Researcher: The target is cytokinin riboside 5'-monophosphate phosphoribohydrolase from Bacteria candidate phyla, possibly a single domain of it.

Target sequence: MPRVKDDFRETFQWKIFKIMAEFIDGFHFLADLKKTITIFGSTSFVPKNRYYEEARKLGWLLAKAGFTVITGGGPGIMEAANKGAFEAKGESVGINIQLPEGQRMNKYVTKPIGFNYFFVRKVMLSFSSQAYVFFPGGFGTLDEFFEMVTLVQTKKLAKPVPVIAVGKDYWRNLFGWLESEVYLKQKSVKAENLKIFQLVDSAKETYQLIKNIK

Starting nanobody, numbered sequentially along the chain: QVQLQESGGGLVQAGDSLRLSCAASGRDFRISAMGWFRQAPGKEREFVAGIFWRVRITHYADFVKGRFTISRDNVKNTVYLQMNSLKPEDTAVYYCAALARDLRDENLVRKMYWGQGTQVTVSS

The two are predicted to dock like this:
């Protein structure tokens, strides 16, 4: 049985090569897409949950308007958004990750791509969409939310993009904490940085913020 | 499933050249990258050279840089290794490797595929 060497330096060249191959494939995959909106949220929500149904409605509205819906391809909010796009007969993209336990692409994805490296997938999910929508979620959702806020804050994007948080009950305490602690007490961001994201409560409100983008 | 077939190995003298070929075949697959590894007697398998399938970027191990050139033919799904100025220490079984997606796999994640190897022997 061939043995992978434990020393990072002795396996480094091929590992870097594999990582680069994923970036190249991912960027080519994204380059073929147009008018993209990326939607994040909890993996735990199921049909009939309020946010599941709002994500499904949003996916439908966006697809009907000619937007391509991008998610991480998994269950919950991602599935709901993909389902809405699928039902509208639109483009439904899933950017998935291989996990040790195995994670299957949800059945509503029409254009899938998978990654072995979590950080490559993370880059692909935050790259070149015209808006980014965040439903309630766990650590993965919050990770991507703050990545997008940071990219807008530091002007690392060609132009500003809408960063939209859906669910006032979910986001209210976090945004209050950002204002009271990060901004006021610790003085670690500027007041204008707290205006990077927009808080809404429905698929319709979200769609209104997006519909006139090109 | 992707299948890889190497060819072009053999016995040569120090200073000579050889060209290895590796053809990928199968149904419903997409190549991301291909490359060459080698394994000398008593040693572990080591990276030699790699090439990306959709961009013109190559990478070489330090010990072979300047003497070997990797290239590809996308129409034939074939990768080549031109080995010049061969030395006795280049003696090894050379393995073709491909990083590819099986489009029928529900995860659509890249996997490594290996050829059977071709012997290169360089006499002094």
């Amino acid at each position: 049985m061939p043995r992978v060497k434990d020393d990072f330096r002795e396996t480094f060249q091929w590992k870097i090569f594999k990582i680069m191959a994923e970036f190249i494939d991912g960027f080519h995959f994204l380059a073929d897409l147009k008018k993209t909106i990326t939607i994040f949220g909890s993996t735990s929500f199921v049909p009939k949950n309020r946010y599941y149904e709002e994500a499904r409605k949003l996916g439908w509205l966006l697809a009907k308007a000619g937007f391509t819906v991008i998610t991480g391809g998994g269950p919950g909010i991602m599935e709901a958004a993909n389902k809405g796009a699928f039902e509208a007969k639109g483009e439904s993209v899933g950017i998935n990750i291989q996990l040790p336990e195995g994670q299957r692409m949800n059945k509503y994805v029409t254009k899938p791509i998978g990654f072995n490296y979590f950080f490559v997938r993370k880059v692909m999910l935050s790259f070149s969409s015209q808006a980014y929508v965040f439903f309630p979620g766990g650590f993965g959702t919050l990770d991507e939310f703050f990545e997008m806020v940071t990219l807008v804050q530091t002007k690392k994007l060609a132009k500003p993009v809408p960063v939209i948080a859906v669910g006032k009950d979910y986001w209210r305490n976090l945004f209050g904490w950002l204002e009271s602690e990060v901004y006021l007490k610790q003085k670690s961001v500027k007041a204008e940085n707290l205006k990077i994201f927009q808080l809404v409560d429905s698929a319709k409100e979200t769609y209104q913020l997006i519909k006139n983008i090109k | 499933q992707v299948q890889l077939q190497e060819s072009g190995g053999g016995l040569v003298q120090a200073g000579d050249s050889l060209r290895l070929s590796c053809a990928a075949s199968g149904r419903d697959f997409r190549i991301s990258a291909m490359g060459w590894f080698r394994q000398a007697p008593g040693k572990e398998r080591e990276f030699v050279a790699g090439i990306f399938w959709r961009v013109r970027i190559t990478h070489y191990a330090d010990f072979v840089k300047g003497r070997f050139t990797i290239s590809r033919d996308n129409v034939k799904n074939t990768v080549y290794l031109q080995m010049n100025s061969l030395k006795p220490e280049d003696t090894a079984v050379y393995y073709c490797a491909a990083l590819a997606r099986d489009l029928r796999d529900e995860n659509l994640v890249r996997k490594m595929y290996w050829g059977q190897g071709t012997q290169v022997t360089v006499s002094s």

Modeller: Every structure and effect here is computational, with a prediction, not an assay, deciding each outcome.

Researcher: The first candidate is Val55Tyr in the binder's CDR2, where valine packs against the target's Ile24. How is predicted binding affected?

Modeller: Negatively, so the starting design remains the template, our best design so far. The mutant has no reliable pose to inspect, but a tyrosine ring may be too large for the space beside Ile24.

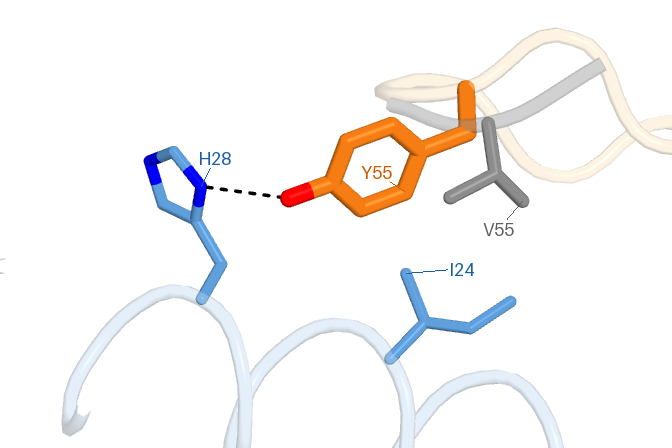
Val55Tyr near the target's Ile24 and His28, with the old side chain gray, the new one orange and target residues blue. These views use one predicted model apiece and draw its polar contacts as dashes; the text goes by what most predictions agree on, which may be fewer bonds.

Researcher: Ser32 in CDR1 hydrogen-bonds to the target's Asp25. Tell me what Ser32Lys does to predicted affinity.

Modeller: It lowers it sharply, and the template stays. The binder can't be placed with confidence. Lysine might seem a natural partner for aspartate, but its long chain probably doesn't fit where a small hydroxyl already reaches.

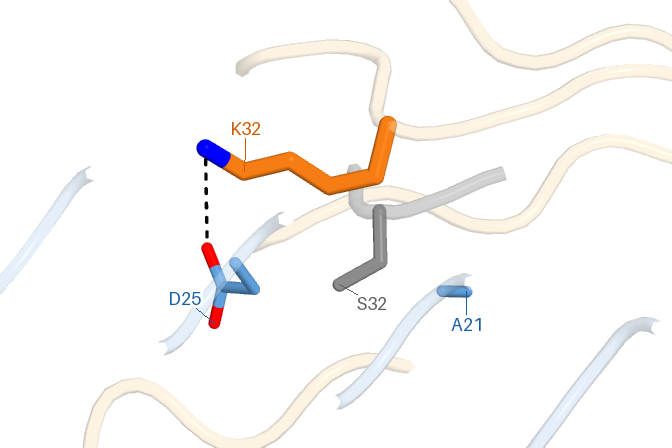
Ser32Lys with the target's Ala21 and Asp25.

Researcher: Gly50 in CDR2 only grazes the target's Phe17. Can you tell me whether Gly50Tyr improves or worsens modelled binding?

Modeller: It worsens it, so glycine stays. No dependable pose emerges. Light contact needn't mean spare room, and the added ring may crowd Phe17 or the binder's own side chains.

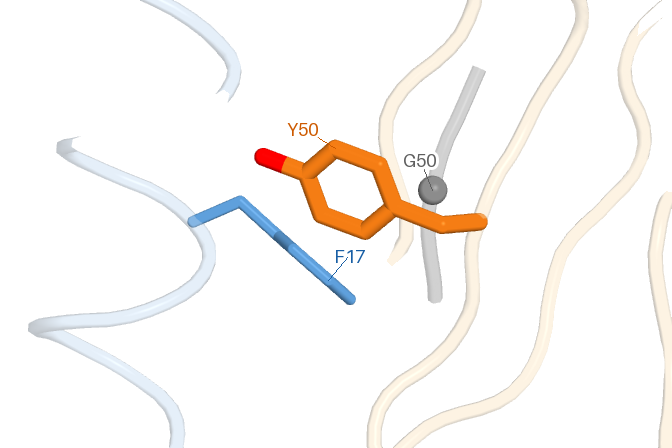
Gly50Tyr beside the target's Phe17.

Researcher: Glu106 in CDR3 forms a salt bridge with the target's Arg104. Label Glu106Tyr as a predicted gain, loss or neutral.

Modeller: Neutral, and it isn't adopted. Tyrosine lies against Arg104 and hydrogen-bonds to the backbone of the target's Met105. Either these contacts make up for the salt bridge, or the bridge contributes little.

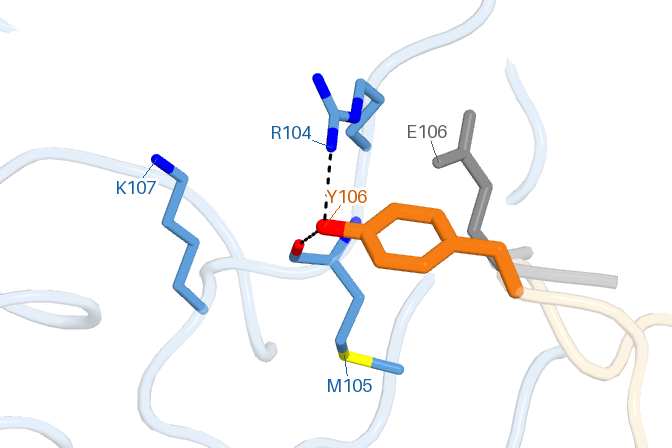
Glu106Tyr with the target's Arg104, Met105 and Lys107.

Researcher: Met34 in CDR1 has only marginal contact with the target's Phe17. Is Met34Arg expected to disrupt association?

Modeller: Yes, the prediction is weaker, with an uncertain pose, so methionine stays. This position usually points into a nanobody's core, where a buried charge could unsettle the binding loops.

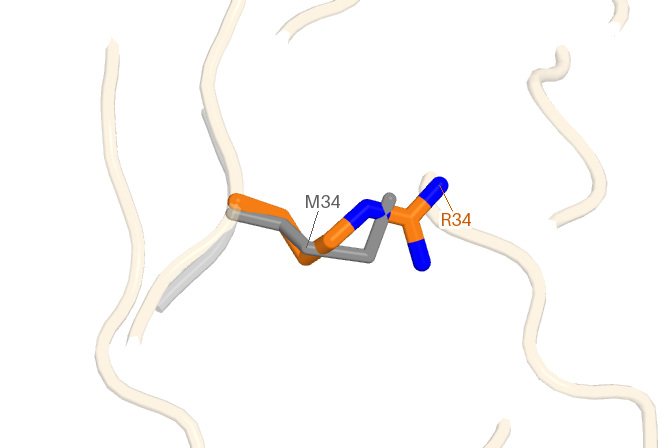
Met34Arg, with no target residue close enough to be drawn.

Researcher: Ile51 in CDR2 also just brushes the target's Phe17. Does Ile51Phe strengthen modelled binding?

Modeller: No, it gets weaker, and the template is unchanged. Without a trustworthy pose, contacts can't explain this. Isoleucine here commonly packs inward, so a rigid ring might distort CDR2.

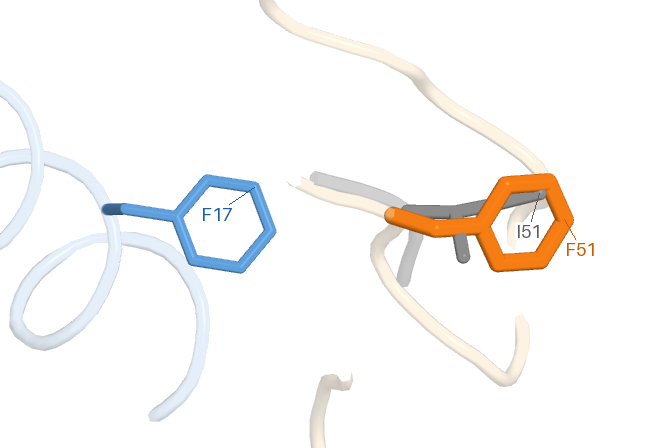
Ile51Phe near the target's Phe17.

Researcher: Met112 in CDR3 rests against the target's Trp14. How is predicted binding affected by Met112Glu?

Modeller: Positively, by a large margin, and this becomes the template. Glutamate still packs against Trp14, but also hydrogen-bonds to it and forms a salt bridge with the target's Lys18. The likely advantage is that a carboxylate can satisfy both the indole NH and the lysine's charge, which methionine can't do well.

Other contacts shift too. The binder's Ala97 now meets Trp14, and its Arg101 takes over the salt bridge to the target's Asp25 from its Arg110. That arginine also loses a hydrogen bond to the backbone of the target's Gly114.

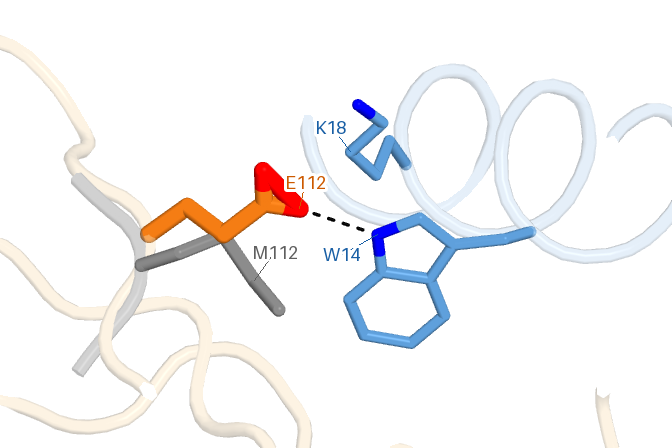
Met112Glu with the target's Trp14 and Lys18.

Researcher: Phe52 in CDR2 packs against the target's Phe17, Met20, Ala21 and Ile24. Tell me what Phe52Asn does to predicted affinity.

Modeller: It lowers it, so phenylalanine stays. Asparagine hardly reaches those residues, which form a hydrophobic face on a helix that a small polar group probably covers poorly. The binder's Arg54 and Ile57 pick up contacts with Ile24 and Met20 respectively, but its Leu99 loses the target's Trp14 and its Arg101 loses the target's Asp25.

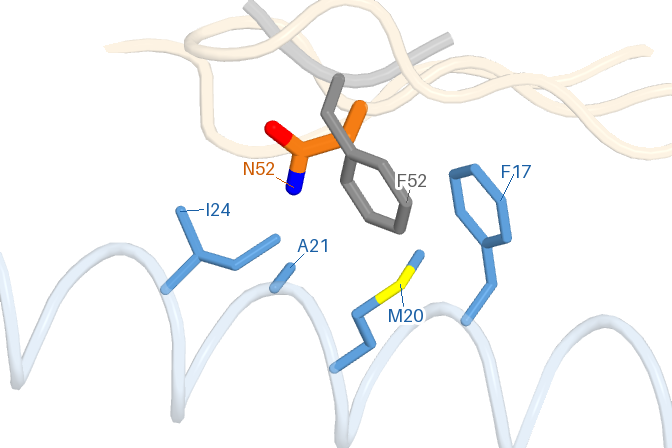
Phe52Asn with the target's Phe17, Met20, Ala21 and Ile24.

Researcher: Thr58 in CDR2 has no consistent contact with the target. Can you tell me whether Thr58Ala improves or worsens modelled binding?

Modeller: Neither; it looks neutral, and we keep threonine. Alanine makes no lasting contact either, which suggests this side chain matters little to recognition.

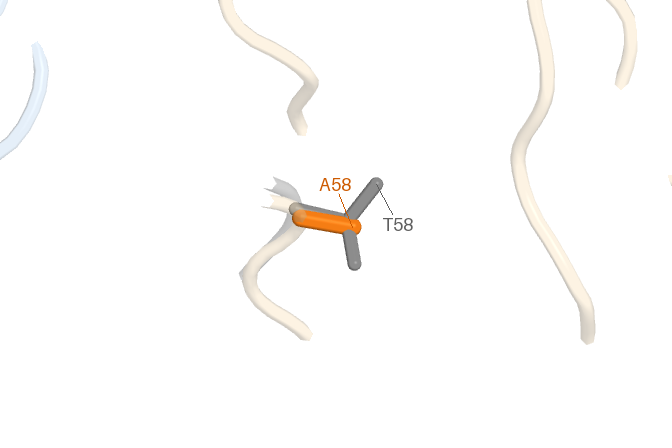
Thr58Ala, with no target residue near enough to show.

Researcher: Next come Leu108Gly and Arg110Pro together in CDR3. Leu108 packs on the target's Pro112 and Ile113 and makes a backbone hydrogen bond with its Gly114. Arg110 lies along the target's Lys18 and Glu22, hydrogen-bonding to the former's backbone and forming a salt bridge with the latter, while its own backbone bonds to the target's Asn116. Label the pair as a predicted gain, loss or neutral.

Modeller: A large loss, so neither is kept. Glycine retains the backbone bond but loses the packing. Proline loses all those arginine contacts and only skims Gly114, and the binder's Arg101 lets go of the target's Asp25 and Ile113. Glycine adds flexibility, while proline has no backbone NH to donate. Either could loosen CDR3 from the target's strand, and we can't divide the blame.

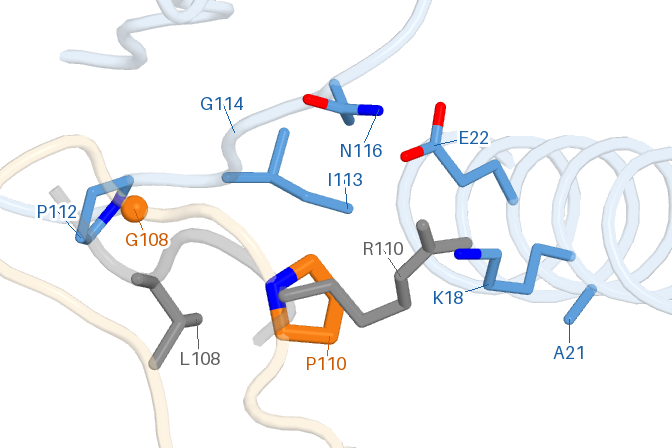
Arg110Pro and Leu108Gly with the target's Lys18, Glu22, Pro112, Ile113, Gly114 and Asn116.

Researcher: The binder's Glu112 packs against and hydrogen-bonds to the target's Trp14, and pairs with its Lys18. Is Glu112Leu expected to disrupt association?

Modeller: Yes, severely in the prediction, so glutamate stays. Leucine keeps the packing but makes neither polar interaction. The binder's Ala97 leaves Trp14, and its Arg110 reclaims the target's Asp25 from Arg101, much as with methionine. Hydrophobic contact alone therefore seems a poor substitute for the carboxylate.

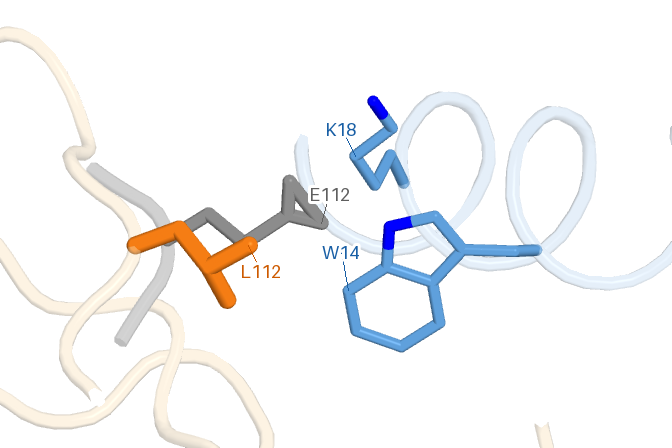
Glu112Leu with the target's Trp14 and Lys18.

Researcher: In CDR1, Ala33 packs on the target's Phe17, and in CDR3, Glu106 pairs with the target's Arg104. Do Ala33Gly and Glu106Pro together strengthen modelled binding?

Modeller: Yes, they strengthen it, and both enter the template. Glycine now has little contact with Phe17, and proline only brushes the target's Met105 and Pro112, so the contacts don't explain the gain. Proline might stiffen CDR3 in a useful shape, or glycine might ease the fit around Phe17, but neither is tested alone. As with tyrosine at 106, the salt bridge appears dispensable.

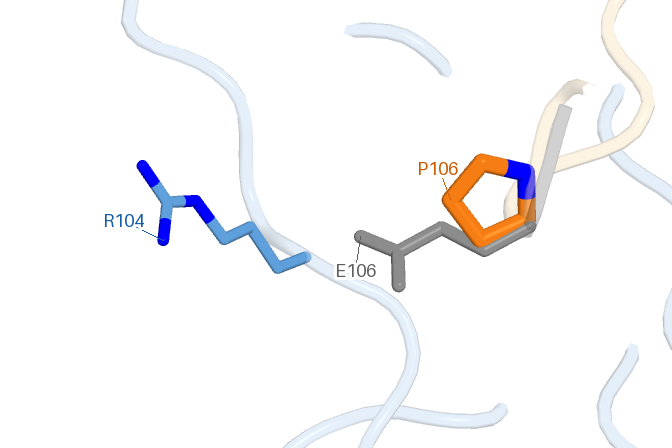
Glu106Pro beside the target's Arg104.

Researcher: In this template, the binder's Arg110 packs along the target's Lys18 and Glu22, hydrogen-bonds to the backbone of Lys18, and uses its own backbone to bond with the target's Asn116. How is predicted binding affected by Arg110Gln?

Modeller: Positively, and glutamine joins the template. It gives up the packing but preserves both hydrogen bonds, which proline did not. With the binder's Arg101 serving the target's Asp25, a positive charge here may be unnecessary, and a neutral amide may sit more comfortably beside Lys18.

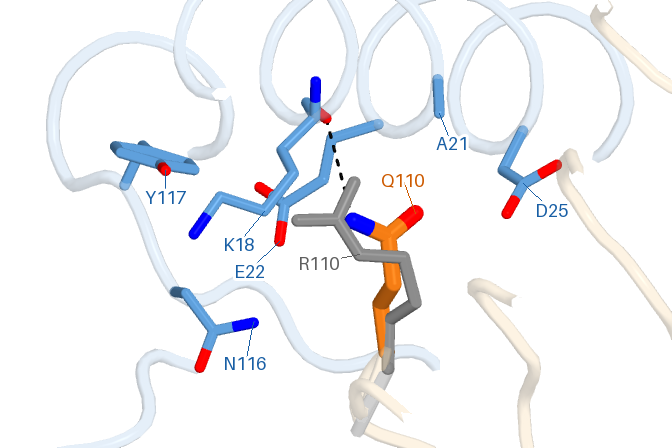
Arg110Gln with the target's Lys18, Ala21, Glu22, Asp25, Asn116 and Tyr117.

Researcher: The binder's Leu108 now packs on the target's Ile113 and bonds backbone to backbone with its Gly114. Tell me what Leu108Ile does to predicted affinity.

Modeller: It leaves it about unchanged, so leucine stays. Isoleucine keeps the backbone bond and packs on the target's Pro112 instead, while the binder's Gln110 gains contact with the target's Glu22. The two similarly sized hydrophobic side chains seem to serve equally well.

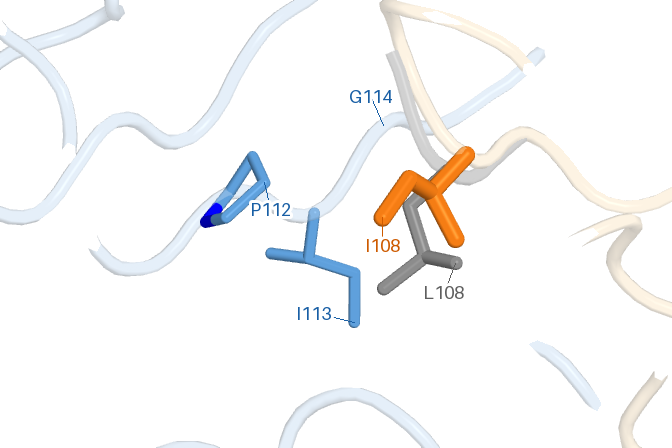
Leu108Ile with the target's Pro112, Ile113 and Gly114.

Researcher: Arg54 in CDR2 packs on the target's His28, and Glu112 in CDR3 bonds with the target's Trp14 and Lys18. Can you tell me whether Arg54Tyr with Glu112Tyr improves or worsens modelled binding?

Modeller: The pair worsens it, and the template stands. Tyr54 still packs on His28, and the binder's His59 gains contact with the target's Gln13. Tyr112, however, scarcely meets Trp14 and loses both polar interactions. Given the methionine and leucine results, losing the carboxylate is the likelier cause, though the two mutations aren't separated.

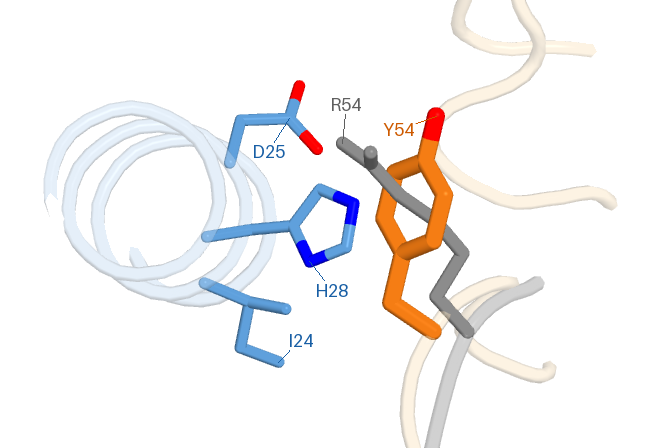
Arg54Tyr with the target's Ile24, Asp25 and His28.

Researcher: Which design is best overall?

Modeller: The template carrying Ala33Gly, Glu106Pro, Arg110Gln and Met112Glu. It is predicted to bind far better than the start, with a confidently modelled interface.

Final sequence: QVQLQESGGGLVQAGDSLRLSCAASGRDFRISGMGWFRQAPGKEREFVAGIFWRVRITHYADFVKGRFTISRDNVKNTVYLQMNSLKPEDTAVYYCAALARDLRDPNLVQKEYWGQGTQVTVSS

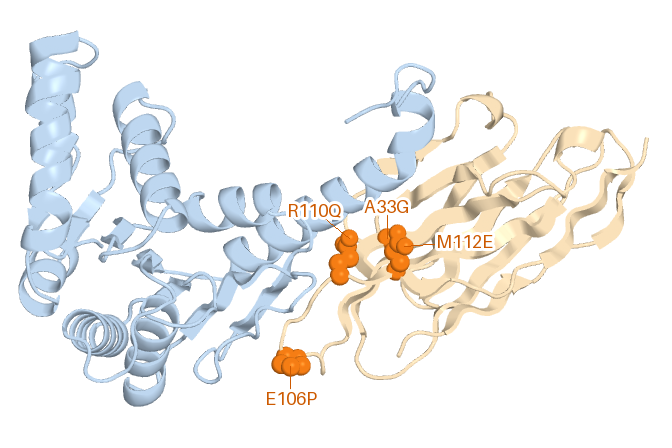
The whole final complex, with the target pale blue, the binder pale orange and side chains that differ from the start as orange spheres.

Researcher: What does this target want from a binder?

Modeller: The predictions favor hydrophobic cover for its helix, with well-placed polar partners alongside. The binder's aromatic Phe52 covers the target's Phe17, Met20, Ala21 and Ile24, while its Phe37, Phe47, Ala97 and Leu99 gather around the target's Trp14. The clearest preference is for glutamate at binder position 112, engaging both Trp14 and Lys18. The target's Asp25 is met by the binder's small Ser32 and charged Arg101.

At the target's strand, the predictions favor keeping CDR3's backbone bonds to Gly114 and neighboring Asn116, with leucine or isoleucine at binder position 108 and neutral glutamine at 110. Gly33 and Pro106 are favored as a pair, while position 58 tolerates alanine.

In the binder, they argue against bulky aromatics at 50, 51 and 55, long positive side chains at 32 and 34, a small polar residue at 52, glycine at 108 combined with proline at 110, and trading the carboxylate at 112 for a hydrophobic group.